Biochemist: Which surface of this bacterial HD domain-containing protein does the minibinder cover?

The target is: MKDGTREDYLLLEEKEKPFLALTAARVLDELRRAGEVTLEGYRITRLEHGLQSATRAERDGADLDWIVGALLHDIGDGLAPQNHDRMSAEVIRPFVRWDVAWVVEHHGIFQMLYYAHHYGWDRNARDRFRNHPCFDNCAEFCERWDQSSFDPDYDTLPLEHFEPMVVEVFSRKAYDKAVLQEGYVSRLVA

The starting binder is: GYSEKFEELREMFDKDPHAGLKFLFKNPAYVDDFSDEEIEELTRILEKVEFGEDFIEMLKYLRA

In silico complex, binder last:
Amino acid sequence: MKDGTREDYLLLEEKEKPFLALTAARVLDELRRAGEVTLEGYRITRLEHGLQSATRAERDGADLDWIVGALLHDIGDGLAPQNHDRMSAEVIRPFVRWDVAWVVEHHGIFQMLYYAHHYGWDRNARDRFRNHPCFDNCAEFCERWDQSSFDPDYDTLPLEHFEPMVVEVFSRKAYDKAVLQEGYVSRLVA
Amino acid sequence: GYSEKFEELREMFDKDPHAGLKFLFKNPAYVDDFSDEEIEELTRILEKVEFGEDFIEMLKYLRA
Repeated sequence: MKDGTREDYLLLEEKEKPFLALTAARVLDELRRAGEVTLEGYRITRLEHGLQSATRAERDGADLDWIVGALLHDIGDGLAPQNHDRMSAEVIRPFVRWDVAWVVEHHGIFQMLYYAHHYGWDRNARDRFRNHPCFDNCAEFCERWDQSSFDPDYDTLPLEHFEPMVVEVFSRKAYDKAVLQEGYVSRLVA
Repeated sequence: GYSEKFEELREMFDKDPHAGLKFLFKNPAYVDDFSDEEIEELTRILEKVEFGEDFIEMLKYLRA
């Protein structure tokens, strides 16, 4: 590497483009693998949970970034289950509005409101973030689209419905200033 | 010196740092015409604000 020319590194960059363009396909393959894993204590798969979150978001009138954020909020479970929030957030962060990535990153702490007391844990762990600009969006994301999304009887839309949305989001330029400048306490619902 | 636009932002932070941070998150393009000196001073202000580090991280991409 140290003996390369500028032209060598421009060629390497060009050779890397097909690999980068396949990010959406790799994400969709990971979602399909999540369909092989049942959530213990629930009557749904990990894929079904993500699909239900995305379906609820879409039916509430959320935009593309929120729908894809909801779909992918647990994608990290398959590779980093001890740190799934942060992994899921890092998968989407280059491609979505800043607040969407922040909400996905912190959804686990906010979800504790709904279950942590059954384990003798502090259900109000989210209160550390009460003054954060994204606090209300993360609280509402969890209430409306995550904690509710364990219903095996819900009329959940299939993965094929969301595939074009995933492709669209991951086709964006990474860290595109136009996306970052859209205001970063975006509305959850139109 | 600092522009009038910058001093208005500083005043928001002086009055209520939480409101200043929320304003920047809702209006990140506000900093687009700030000089390098103004960005350095804004960074120093944000370093003293609860969760200001989150906007400091965003500045890396807004200025790139």

Structural biologist: It covers a patch of helices and loops that includes the target's W98 and W102, the stretch from R128 to C134, and another from Y175 to Y184. The binder has 64 residues, so any higher number belongs to the target. All structures and outcomes here come from computational predictions of the interface, and none is measured.

Biochemist: What happens with V31→T and T43→V together?

Structural biologist: That variant ranks higher than the start and becomes the running best, so both swaps carry forward. Position 31 is in binder helix 3 and position 43 in helix 4, and neither keeps a consistent contact with the target, before or after. The contacts don't explain the gain, and I can't assign it to either swap.

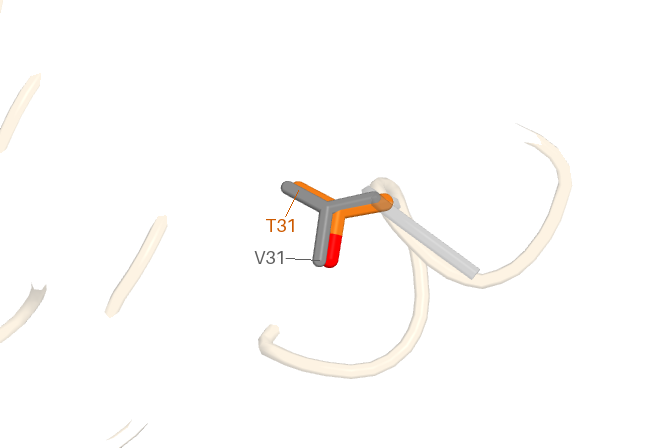
The V31→T swap, with the old side chain gray and the new one orange; target residues, blue in close-ups, are too distant to appear here. Dashes in these pictures mark polar contacts in a single prediction; only those that persist from model to model count as bonds in the text.

Biochemist: How about E50→D with Y61→F?

Structural biologist: It ranks far lower than the running best. E50, in a binder loop, hydrogen-bonds to the target's N131, and the shorter aspartate loses that link. In helix 5, Y61 rests against the target's W98 and Y175, whereas phenylalanine, lacking the hydroxyl, meets Y175 and L180. The binder's F25 also picks up W98. Lost reach at position 50 is a plausible cost, but either swap could be responsible.

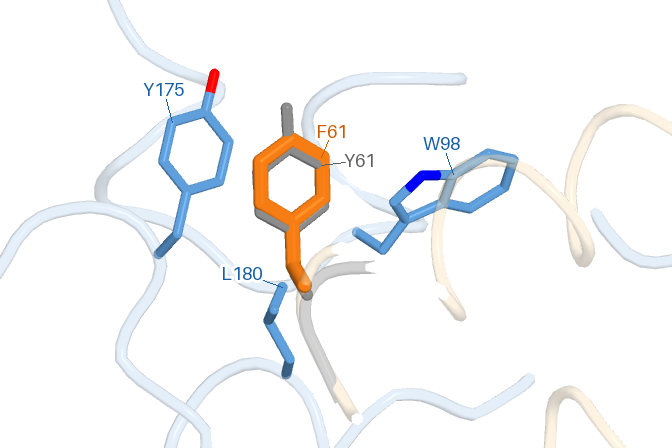
The Y61→F swap beside the target's W98, Y175 and L180.

Biochemist: What does D54→I do?

Structural biologist: The design ranks much lower. D54, in binder helix 5, forms hydrogen bonds with the target's W102 and H132, whose ring NH groups can donate to a carboxylate. An isoleucine side chain cannot accept those bonds. It lies against W98, P133 and G183 instead, and the binder sits differently on the target. I infer that the aspartate helps set the binder's position.

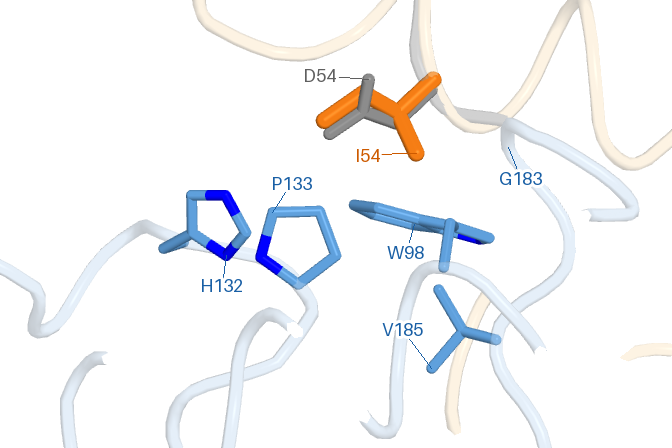
The D54→I swap, with the old binder overlaid on the new pose, near the target's W98, H132, P133, G183 and V185.

Biochemist: And M58→L combined with Y61→R?

Structural biologist: That ranks about level with the running best, so the pair isn't kept. Both sit in helix 5. Leucine retains methionine's contact with the target's W98 and adds L180, while arginine retains tyrosine's contact with Y175 but gives up W98. The swaps might each be neutral, or they might cancel.

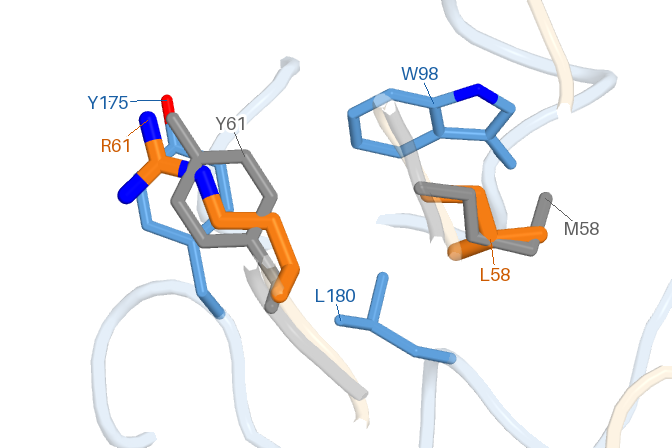
The Y61→R and M58→L swaps with the target's W98, Y175 and L180.

Biochemist: Where does L21→E land?

Structural biologist: Far lower in the ranking. L21, in binder helix 2, leans on the target's P133, a natural pairing of an aliphatic side chain with a nonpolar ring. Glutamate only grazes N131 and P133, and the hydrogen bond from the binder's E50 to N131 disappears too. A charge seems poorly suited to this spot.

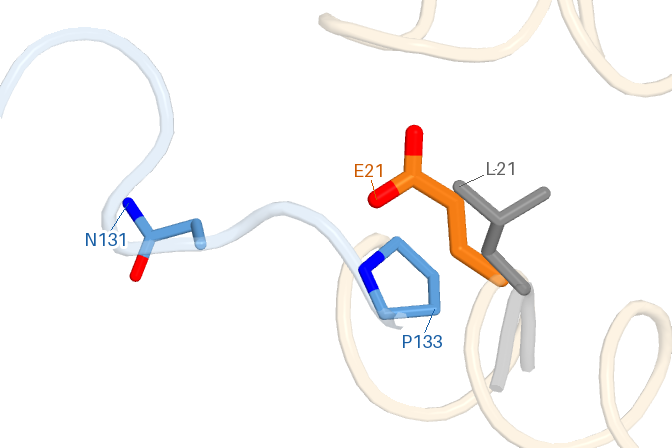
The L21→E swap near the target's N131 and P133.

Biochemist: What about M58→L alone?

Structural biologist: This variant ranks higher and becomes the running best, with L58 joining T31 and V43. Methionine touches the target's W98, while leucine spans W98 and L180, so its branched end probably fits that hydrophobic surface better. It also suggests that Y61→R offsets leucine's benefit when the two are paired, perhaps by removing an aromatic ring from beside W98.

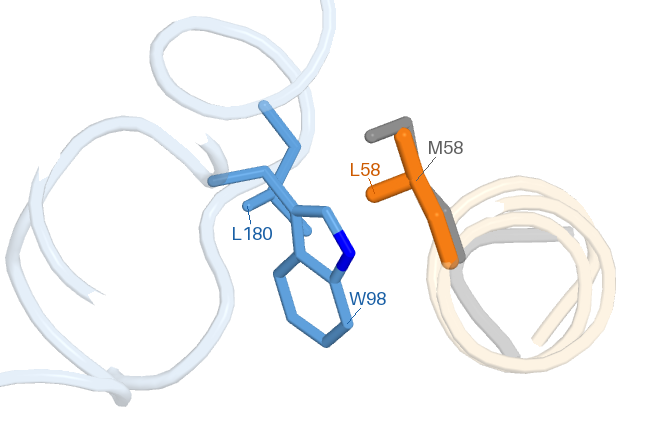
The M58→L swap against the target's W98 and L180.

Biochemist: From there, how does L58→F fare?

Structural biologist: It ranks lower, so leucine stays. Phenylalanine still reaches the target's W98 and L180, but its neighbors along helix 5 lose contacts: E57 leaves W98, and the backbone of L62 no longer hydrogen-bonds to K177. The bulkier ring may nudge the helix out of place.

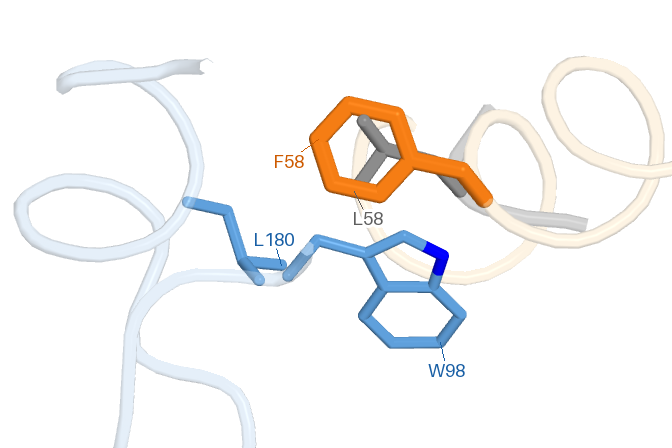
The L58→F swap beside the target's W98 and L180.

Biochemist: What comes of D32→H plus L62→Y?

Structural biologist: The pair ranks far lower. In the running best, D32 in helix 3 hydrogen-bonds to the target's Q181, while L62 in helix 5 touches L180 and bonds to K177 through its backbone. The variant has no reliably predicted placement, so I can't describe new contacts. Both swaps introduce rings, and one removes a negative charge, but their effects can't be separated.

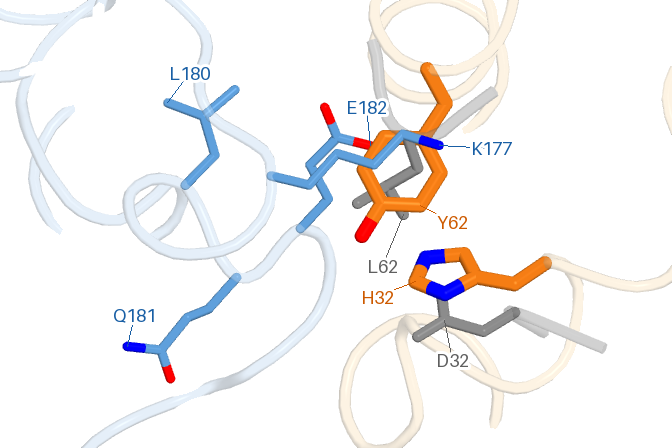
The L62→Y and D32→H swaps with the target's K177, L180, Q181 and E182.

Biochemist: And L58→V?

Structural biologist: Valine ranks much lower than leucine. One carbon shorter, it keeps the target's W98 but misses L180. Elsewhere, the binder's H18 loses its hydrogen bond to the backbone of N131. Reach probably matters here, and valine's branching next to the backbone is also less favorable in a helix.

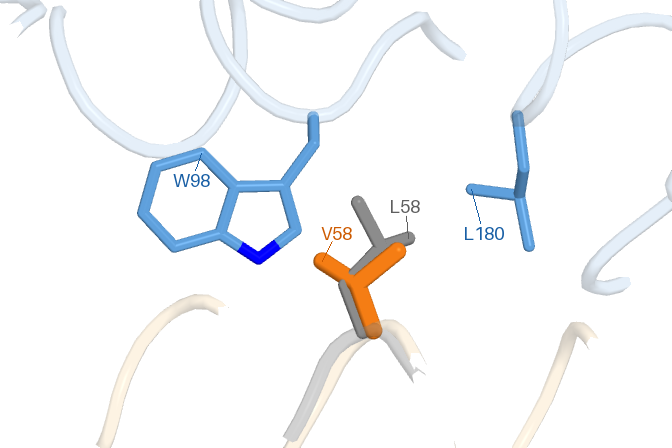
The L58→V swap near the target's W98 and L180.

Biochemist: How does L21→W do alongside Y61→F?

Structural biologist: That combination ranks far lower. Tryptophan keeps leucine's contact with the target's P133 and extends to W98, as does the binder's D54, while F61 holds only Y175 and loses W98. The binder also loses the backbone hydrogen bond between F25 and Y184, the contact of P28 with G183, and that of A29 with Q181. The large indole may push that side of the interface apart, though neither swap is isolated.

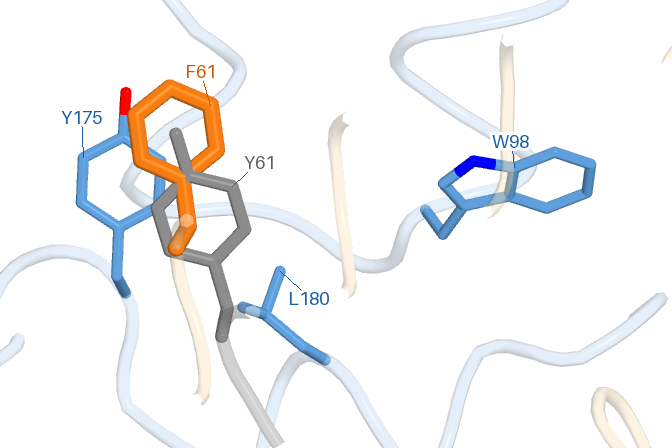
The Y61→F swap among the target's W98, Y175 and L180.

Biochemist: What is the result of E50→R?

Structural biologist: It ranks far lower. The swap replaces the loop glutamate that hydrogen-bonds to the target's N131 with a longer, positive side chain, and the binder's placement becomes uncertain. Repulsion from the target's nearby R128 is conceivable, as is the loss of a hydrogen-bond acceptor for N131, but both are inferences.

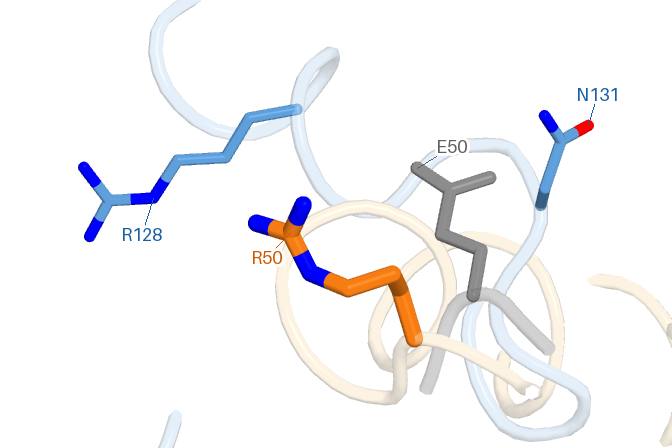
The E50→R variant overlaid on the earlier design's pose, with the target's R128 and N131.

Biochemist: And P28→T with R63→D?

Structural biologist: Together they rank much lower. P28, in binder helix 3, nestles against the target's Q181, E182 and G183, while R63 in helix 5 has no lasting target contact. No dependable bound arrangement emerges for the variant. Losing proline's rigid ring could matter, but so could reversing the charge at position 63.

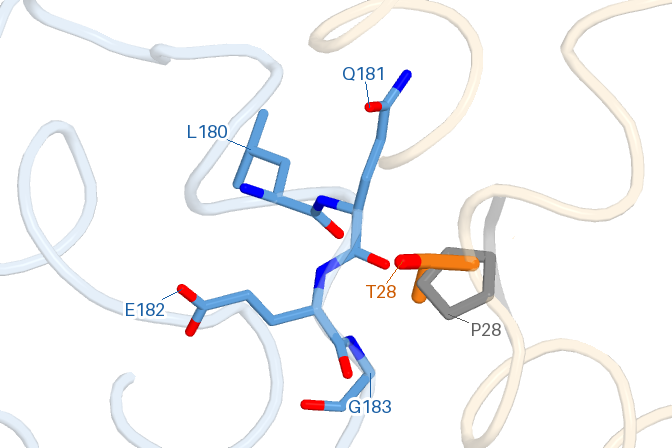
The P28→T swap, with the variant overlaid on the earlier design's pose, beside the target's L180, Q181, E182 and G183.

Biochemist: What about P28→H with D32→Y?

Structural biologist: This one ranks far lower as well. Histidine hydrogen-bonds to the backbone of the target's Q181 and touches Q181 and Y184, giving up proline's contacts with E182 and G183. Tyrosine lies against Q181 without aspartate's hydrogen bond. The binder's D54, Y61 and L62 gain contacts, but F25 loses its packing against Y184, A29 leaves Q181, and E57 leaves W98. The larger residues seem to rearrange the interface, and the new contacts apparently don't compensate.

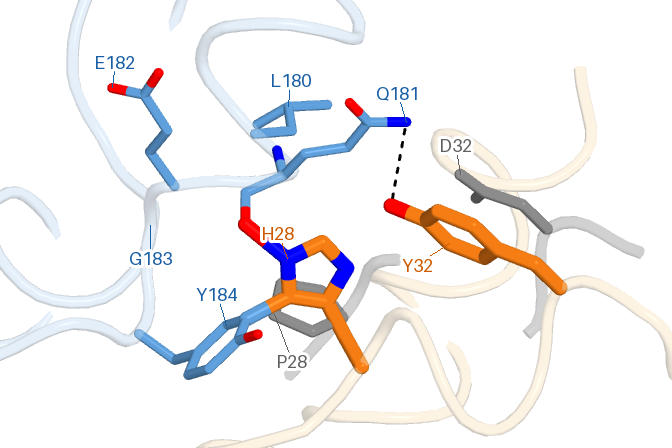
The P28→H and D32→Y swaps along the target's L180 to Y184.

Biochemist: How does L62→M compare?

Structural biologist: Methionine ranks lower. Near the end of helix 5, it preserves the backbone hydrogen bond to the target's K177 and the contact with L180, and adds Q181. The contacts don't account for the drop, although ordering a more flexible side chain might carry a cost.

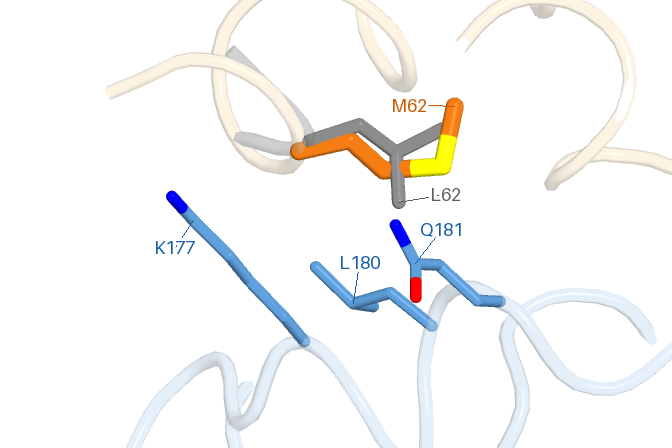
The L62→M swap with the target's K177, L180 and Q181.

Biochemist: What happens with F51→L?

Structural biologist: The variant ranks far lower. From its binder loop, F51 covers the target's F129, N131 and H132. Leucine keeps F129 and H132 but loses N131, and the binder's H18 loses its bond to the N131 backbone. A broad, flat ring probably suits this partly aromatic surface better than a smaller aliphatic group.

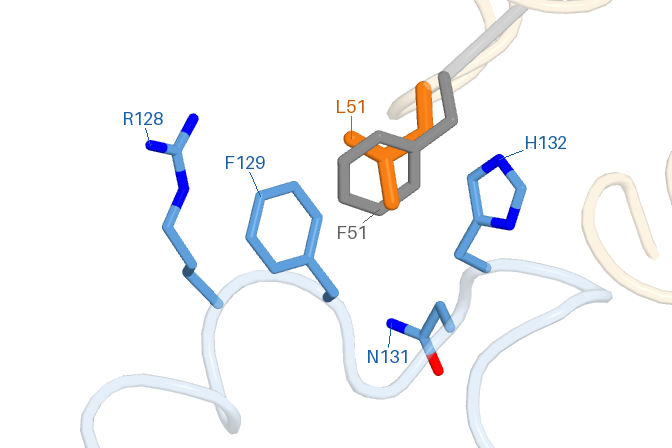
The F51→L swap beside the target's R128, F129, N131 and H132.

Biochemist: And L58→A?

Structural biologist: Alanine ranks much lower. Its methyl group still touches the target's W98 but can't reach L180. Elsewhere, the binder's K26 shifts from Y184 to V185, and P28 picks up Y184. As with valine, the side chain probably leaves too much space unfilled.

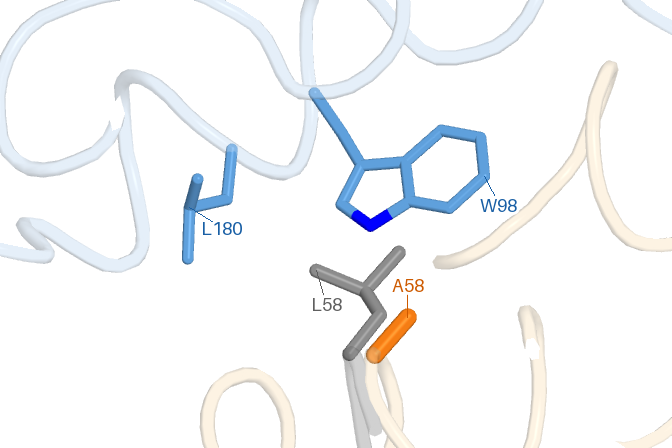
The L58→A swap near the target's W98 and L180.

Biochemist: Which design comes out best overall?

Structural biologist: The one carrying V31→T, T43→V and M58→L. It ranks higher than the start and its interface is confidently predicted, though whether it really binds is unknown.

Its sequence is: GYSEKFEELREMFDKDPHAGLKFLFKNPAYTDDFSDEEIEELVRILEKVEFGEDFIELLKYLRA

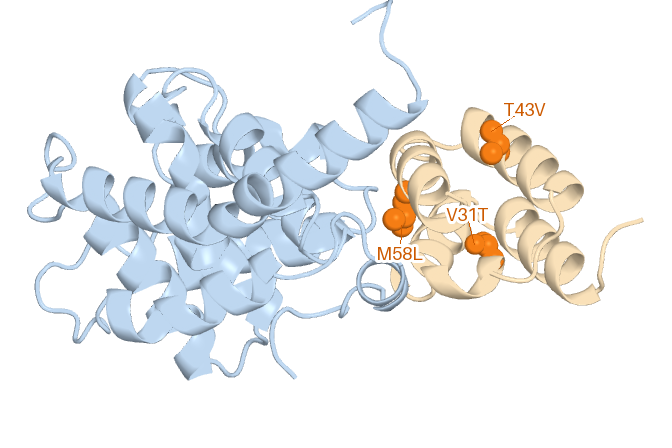
The whole final complex, with the target pale blue, the binder pale orange, and side chains that differ from the start as orange spheres.

Biochemist: So what does this target want from a binder?

Structural biologist: The predictions favor hydrophobic side chains of well-matched size. Leucine at binder position 58 spans the target's W98 and L180, ranking above methionine and phenylalanine and far above valine and alanine. They also favor leucine at 21 against P133, phenylalanine at 51 over F129, N131 and H132, and leucine over methionine at 62. The favored polar partners are aspartate at 54 for W102 and H132, and glutamate at 50 for N131.

The binder's P28, D32 and Y61 look worth keeping, as do T31 and V43, although that evidence comes only from paired swaps. Its H18 and F25 hydrogen-bond to the target's backbone at N131 and Y184, but no variant swaps them. For predicted binding, avoid a negative charge at 21, a positive one at 50, a hydrophobic replacement at 54, and losing the ring at 51. Be wary of added bulk at 21, 28, 32, 58 and 62, since variants with larger rings there tend to lose contacts elsewhere or lose a clear placement altogether.